Biochemist: The target is a bacterial MarR family transcriptional regulator, with this sequence: MKEELLLSNQICFLVYRLDREIQASYRPLLDVLGLTYPQYLVMLVLWELGQAEVGKLCSLLNLDTGTISPLLKRLEKSGLIHRKRSEQDERVVVVSLTDAGKALEEQALSVPQHMYSCLFHNAEEYVALKQMLGNYIDRLSS

The starting design is a 66-residue minibinder: SPPSLPRADARAMLGLLRYLLRLKEAGEAKDPARSRRQFESFAGYVIRHADPESRAEAERLWREYQ

Co-folded model of the target and the binder:
Amino acid sequence: MKEELLLSNQICFLVYRLDREIQASYRPLLDVLGLTYPQYLVMLVLWELGQAEVGKLCSLLNLDTGTISPLLKRLEKSGLIHRKRSEQDERVVVVSLTDAGKALEEQALSVPQHMYSCLFHNAEEYVALKQMLGNYIDRLSS
Amino acid sequence: SPPSLPRADARAMLGLLRYLLRLKEAGEAKDPARSRRQFESFAGYVIRHADPESRAEAERLWREYQ
């Protein structure tokens, strides 16, 4: 038996499991909004920017176009976004919020507030975790 | 000297403070003592480390929480 290969010794598995637990915690909150977690991430970007090219969404969310296109189609079918080819360059697709998509932002405000109250006992935990995760992400994405 | 807590983080912490205040006002905190400790930790951190505007807001929320 190789101890280095035991699942319990895989620190990266802890990250995988934490992500799953976080997504499970989001699910009841996002169900009220009619969003999956990946759709919620797209909406977060659009609430900040108002509109974005698909390439910008992929870059910010670290997703390829094959992954993001189905998410956008579902959001459009739900009436939350529009997708339109750019007048300047028809190869570019621009995603923007509908009035319904804009209106959903206020309801969504409580989601991160609830999650933070569940995840963090104190501010030092928040700061330490954010710094540590950011450092690992920067290290791996060069 | 500049604040050590980035403004985006200060805003997130202020959002949590407002949420905890709403839970207290509504009587909906499952563990009010835990919620108070959480509030004090985040408010104290913003007061010590954030920009002046965020600090002032945290101080205002703290007074309301009393």

How does it sit?

Structural biologist: All structures and binding effects here are inferred by computation, not observed. Two binder helices lie against the target from Gln113 to Lys130, two helical segments joined by a loop. On the binder's first helix, Asp9 pairs with target Lys130, while Met13, Leu16 and Tyr19 pack along the surface. On its second, Gln38 and Ser41 hydrogen-bond to target backbone, Phe42 and Tyr45 lie against target Ala123, and Arg48 pairs with target Glu124. Each mutant is compared with the parent, the best design so far.

Biochemist: What is your best estimate of how G15Y with Y45M affects binding?

Structural biologist: It weakens it, by this estimate. Binder position 15 loses its backbone hydrogen bond to target Gln113, and Met45 no longer reaches target Val127 as the broad tyrosine ring does. Either loss could matter.

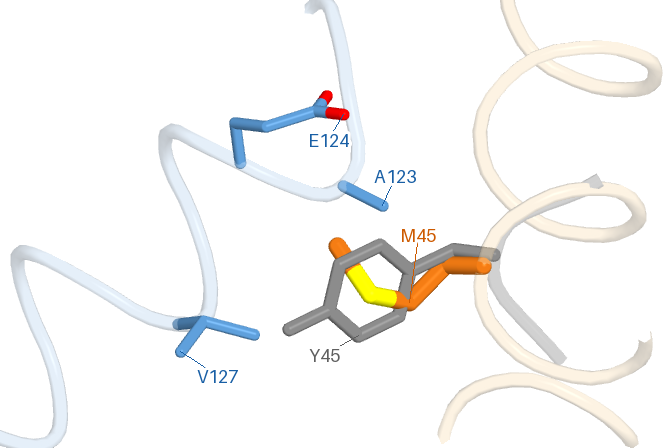
Y45M beside target Ala123, Glu124 and Val127, with the old side chain gray, the new one orange and target residues blue. Each close-up shows one of several predicted models, with close polar atoms joined by dashes; the discussion ignores those that don't recur across predictions.

Biochemist: Would M13F, S41A and F42M make a stronger or weaker candidate?

Structural biologist: Far weaker, in the prediction, with no reliable placement. All three parent residues contact target Ala123, so reshaping them together may spoil the fit there.

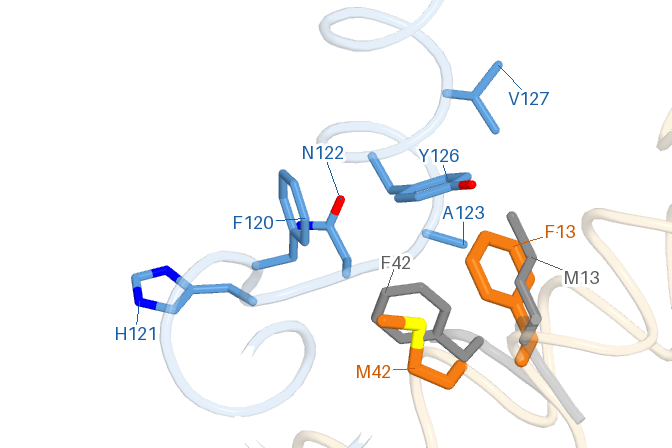
F42M and M13F near target Asn122, Ala123 and Tyr126.

Biochemist: Is predicted binding lower or higher after Y19F and F42M?

Structural biologist: Much lower, and the binding position becomes uncertain. Phe19 lacks the hydroxyl that bonds to target His114, while flexible Met42 may substitute poorly for a ring against target Asn122, Ala123 and Tyr126.

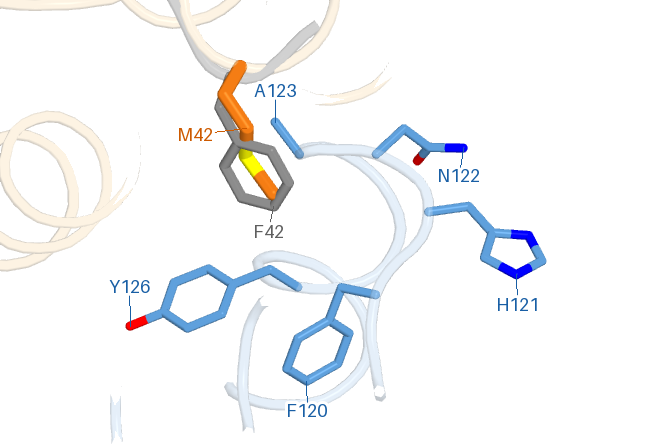
F42M near target Asn122, Ala123 and Tyr126.

Biochemist: Would you expect R22K with Q38H to loosen the hold?

Structural biologist: Yes, the modelled hold loosens greatly. Lys22 loses arginine's hydrogen bond to target Gln113. His38 keeps glutamine's bond to the backbone of target Phe120 but loses the one to Ser117, suggesting that the ring cannot bridge both.

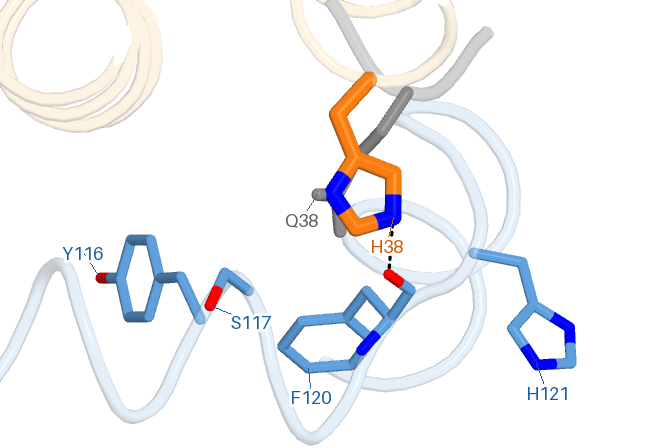
Q38H near target Ser117, Phe120 and His121.

Biochemist: Do Y19S, R34F and F42V strengthen, weaken or preserve binding?

Structural biologist: They weaken it sharply, by this estimate, leaving no trustworthy arrangement. Binder Arg34 only grazes the target, but shrinking Tyr19 and Phe42 plausibly removes packing surface from both binder helices.

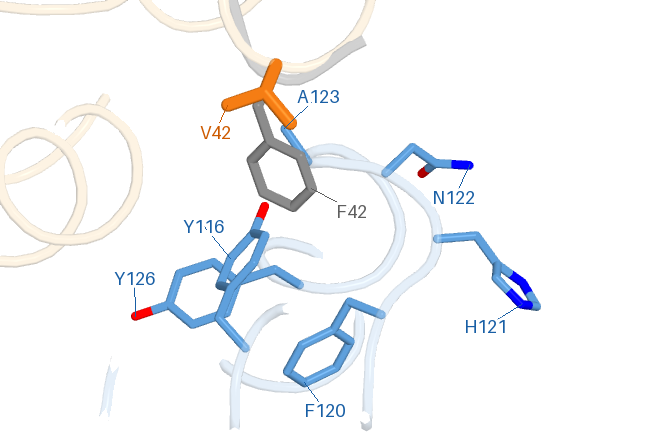
F42V near target Asn122, Ala123 and Tyr126.

Biochemist: Is the mutant with M13I and L16K a stronger or weaker candidate?

Structural biologist: Much weaker, computationally, with no convincing docking. Lys16 brings a charge where leucine packs against target Tyr116 and Ser117, which may be costly. Branched Ile13 may also lack methionine's reach toward target Tyr126.

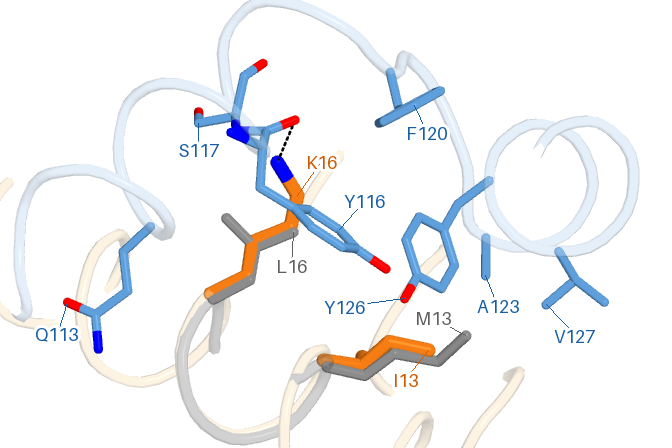
L16K and M13I near target Tyr116, Ser117, Ala123 and Tyr126.

Biochemist: Is computed binding lower or higher after L5F and D9W?

Structural biologist: Lower. Phe5, in a binder loop, loses leucine's faint contact with target Val127. Trp9 spreads over target Tyr126, Val127, Lys130 and Gln131, but that apparently cannot repay aspartate's lost hydrogen bond to Tyr126 and salt bridge to Lys130.

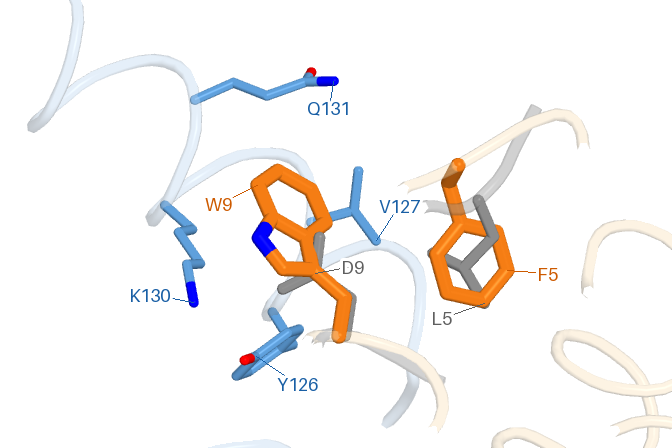
D9W and L5F near target Tyr126, Val127, Lys130 and Gln131.

Biochemist: Should L16V with Y19L loosen the hold?

Structural biologist: No, the predicted hold tightens, and this becomes the parent. Val16 still packs against target Tyr116 and Ser117, and Leu19 against Gln113 and His114, though without tyrosine's hydrogen bond. Binder Ala12 now meets target Tyr116 and Tyr126. Smaller side chains may let the first helix settle closer, despite losses including binder Gly15's bond to target Gln113 and binder Phe42's contact with target Tyr126.

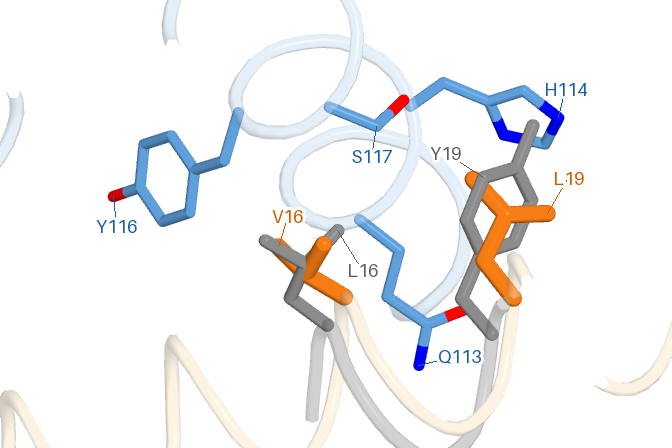
Y19L and L16V near target Gln113, His114, Tyr116 and Ser117.

Biochemist: What is your estimate for binding with D9Y, R34Q and Y45H?

Structural biologist: Greatly weakened, by this estimate, with no dependable orientation. Tyr9 cannot form the salt bridge to target Lys130, and His45 offers less surface toward target Val127. Binder Arg34 has little contact to lose.

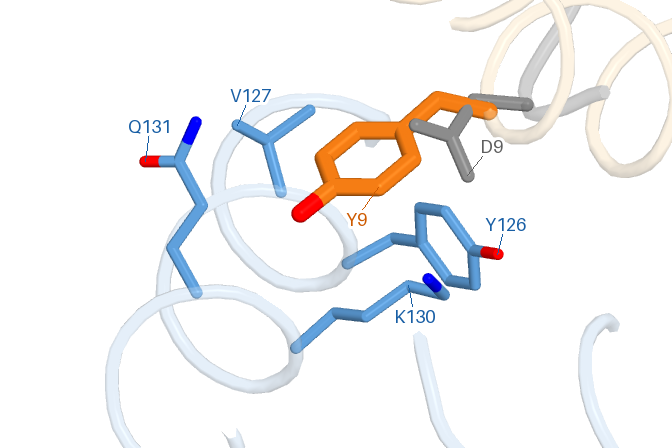
D9Y near target Tyr126 and Lys130.

Biochemist: Would A12Q, V16H and F42N give a stronger or weaker candidate?

Structural biologist: The prediction is far weaker. Gln12 only brushes the target tyrosines that alanine packs against, while His16 keeps valine's partners. Asn42 gains hydrogen bonds to target Tyr116 and Ala123, but binder Ser41 loses its bond to Ala123. Polar groups may be poor substitutes for this nonpolar packing.

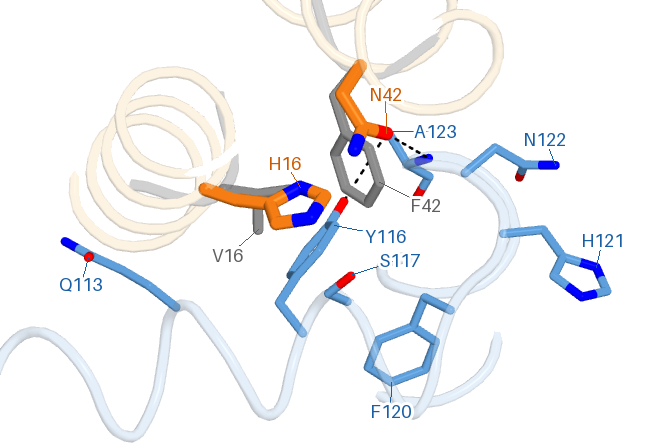
F42N and V16H near target Tyr116, Ser117, Asn122 and Ala123.

Biochemist: Is modelled binding lower or higher after S4T and F39A?

Structural biologist: Higher, so both replacements enter the parent. Neither binder position, 4 in a loop or 39 in the second helix, steadily touches the target before or after. The contacts do not explain this gain.

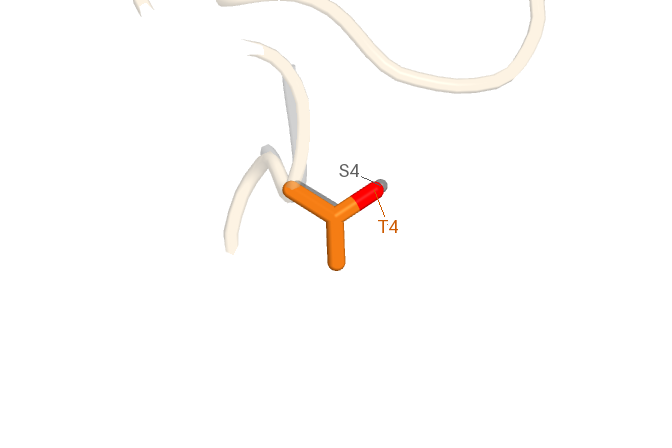
S4T, with no target residue close enough to draw.

Biochemist: Would you expect D9E with F42T to loosen the hold?

Structural biologist: Yes, severely in the prediction, which finds no secure placement. Glu9 keeps the charge, but its extra length may misalign it with target Tyr126 and Lys130. Thr42 also removes the ring lying against target Asn122 and Ala123, so neither can be singled out.

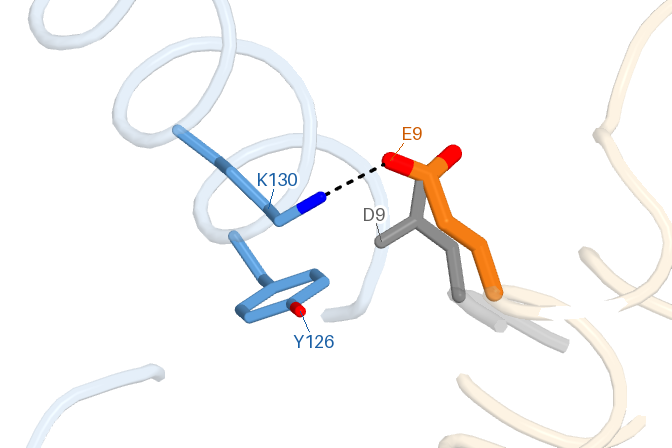
D9E near target Tyr126 and Lys130.

Biochemist: Do R11A, R34L and D51E strengthen, weaken or preserve binding?

Structural biologist: They strengthen it, by this estimate, and the parent takes all three. Leu34 packs against target His121, which arginine only skims, perhaps giving that ring a better nonpolar partner. Binder positions 11 and 51 make no steady target contact either way, though they could contribute indirectly.

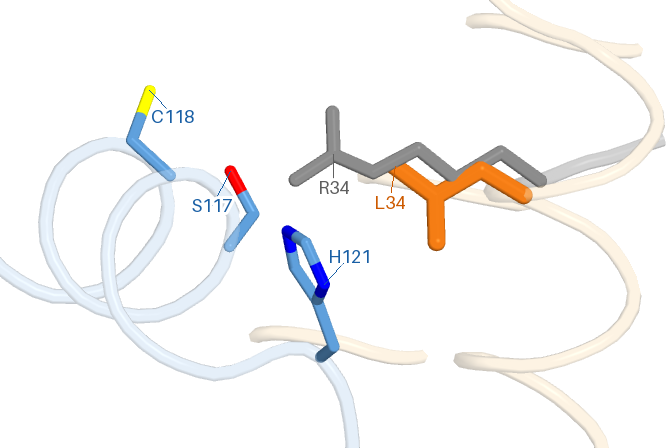
R34L near target Ser117, Cys118 and His121.

Biochemist: Do A12I and F42Y make a stronger or weaker candidate?

Structural biologist: Much weaker, as modelled. Ile12 keeps target Tyr116 and Tyr126 as partners, and Tyr42 keeps its packing while adding a hydrogen bond to target Phe120's backbone. The contacts alone do not explain the drop, though added bulk may crowd the interface.

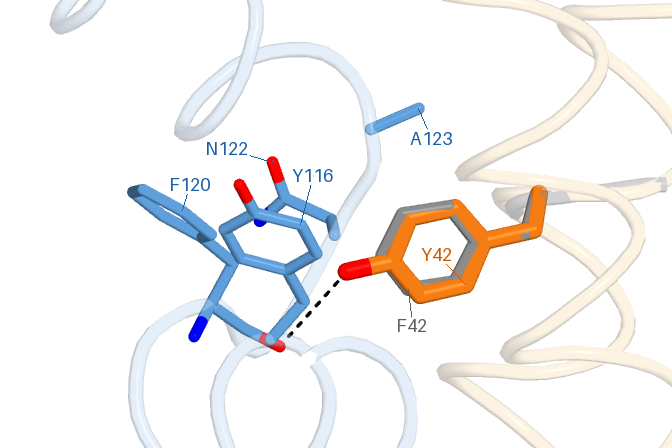
F42Y near target Phe120, Asn122 and Ala123.

Biochemist: Is predicted binding lower or higher after L19T and Q38T?

Structural biologist: Far lower. Thr19 trades target His114 for Ser117. Thr38 bonds to target His121's backbone instead of those of Ser117 and Phe120, probably being too short to span them. Extra packing by binder Leu20 and Phe42 apparently does not compensate.

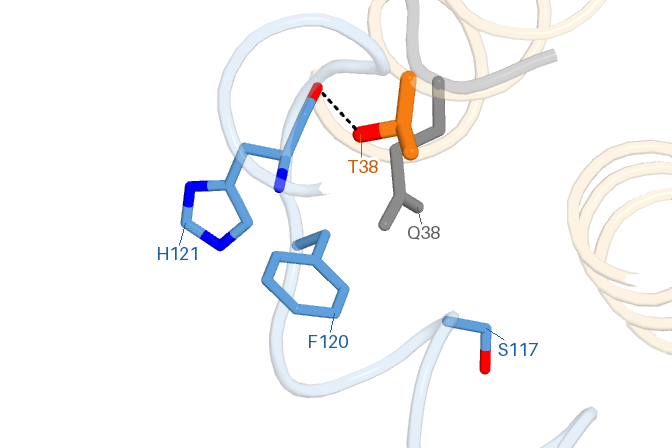
Q38T near target Ser117, Phe120 and His121.

Biochemist: Should V16F with L19Y loosen the hold?

Structural biologist: Yes, the computed hold is much looser. Phe16 keeps valine's partners, but Tyr19 packs only against target Gln113. Binder Asp9 loses target Tyr126, and binder Ala12 loses target Tyr116, as though the two rings prop the first helix away.

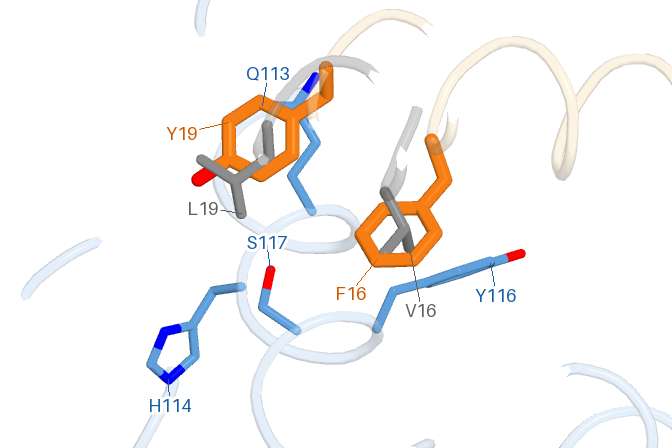
V16F and L19Y near target Gln113, His114, Tyr116 and Ser117.

Biochemist: How do you estimate M13Y, L19R and L34S affect binding?

Structural biologist: They weaken it greatly, by this estimate. Tyr13 adds a hydrogen bond to target Ala123, and Arg19 adds bonds to target His114 and Ser117. However, Ser34 loses target His121 and binder Ala12 loses target Tyr126, so lost packing may outweigh the polar gains.

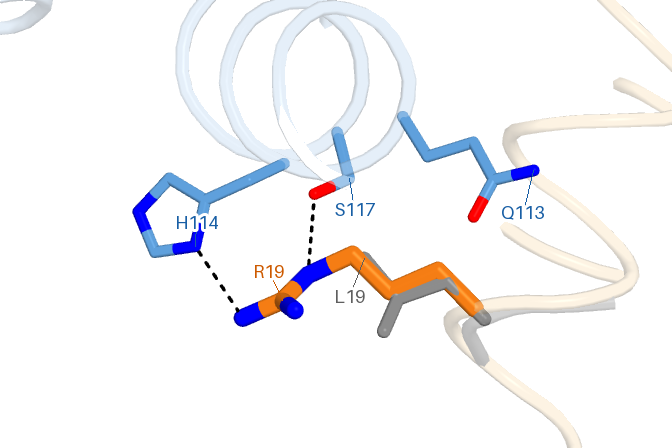
L19R near target Gln113, His114 and Ser117.

Biochemist: Would L34M with Q38E be a stronger or weaker candidate?

Structural biologist: Far weaker, the prediction suggests. Met34 loses leucine's packing against target His121. Glu38 bonds to that histidine but gives up the backbone of target Ser117 and Phe120, plausibly because a carboxylate cannot donate hydrogen bonds as glutamine's amide does.

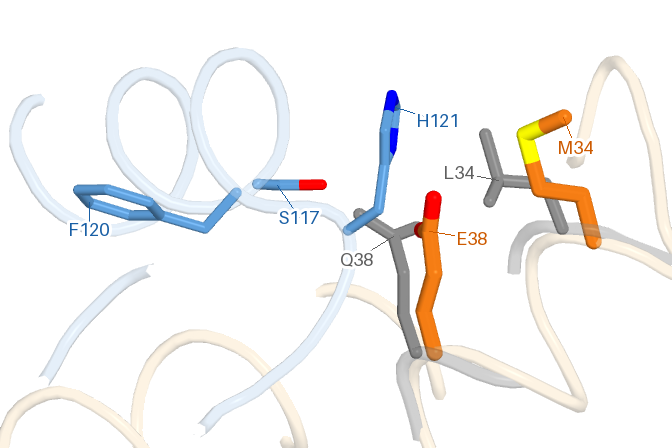
Q38E and L34M near target Ser117, Phe120 and His121.

Biochemist: Is modelled binding lower or higher after L19A and L34E?

Structural biologist: Lower. Ala19 still touches target Gln113 but not His114, and Glu34 has no steady contact with target His121. Both replacements remove a leucine from a target histidine, which probably accounts for the decline.

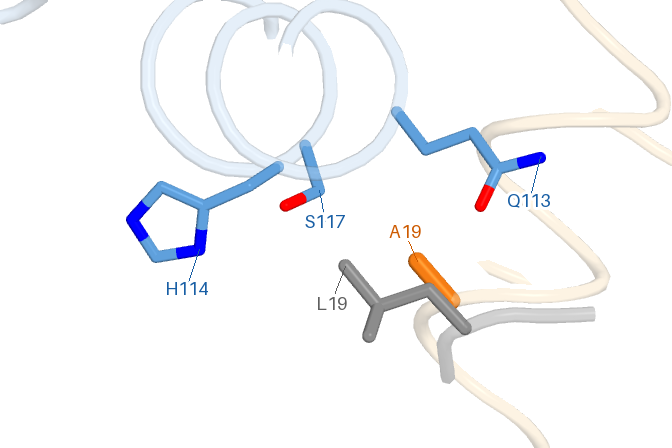
L19A near target Gln113, His114 and Ser117.

Biochemist: Which design is best overall?

Structural biologist: The one carrying S4T, R11A, L16V, Y19L, R34L, F39A and D51E. Its interface is confidently modelled, and it is predicted to bind far better than the starting design.

Its sequence is: SPPTLPRADAAAMLGVLRLLLRLKEAGEAKDPALSRRQAESFAGYVIRHAEPESRAEAERLWREYQ

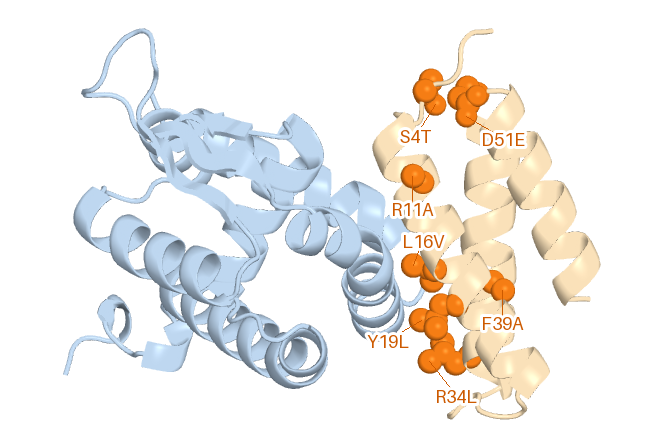
The final complex, with the target pale blue, the binder pale orange and side chains that differ from the start as orange spheres.

Biochemist: What does this target want from a binder?

Structural biologist: The predictions favor compact nonpolar side chains on the binder's first helix: Ala12 against target Tyr116 and Tyr126, Val16 against Tyr116 and Ser117, and Leu19 against Gln113 and His114, with flexible Met13 reaching Ala123 and Tyr126. On the second helix, they favor Leu34 against target His121, and the rings of Phe42 and Tyr45 around target Ala123.

The favored polar anchors are binder Asp9 for target Tyr126 and Lys130, Arg22 for target Gln113, Gln38 and Ser41 for the target backbone, and Arg48 for target Glu124.

The predictions argue against bulk at binder positions 12 and 16, replacing Asp9, Gln38 or Phe42, and trading nonpolar packing for extra hydrogen bonds. Since every mutant combines replacements, each single-position preference remains an inference.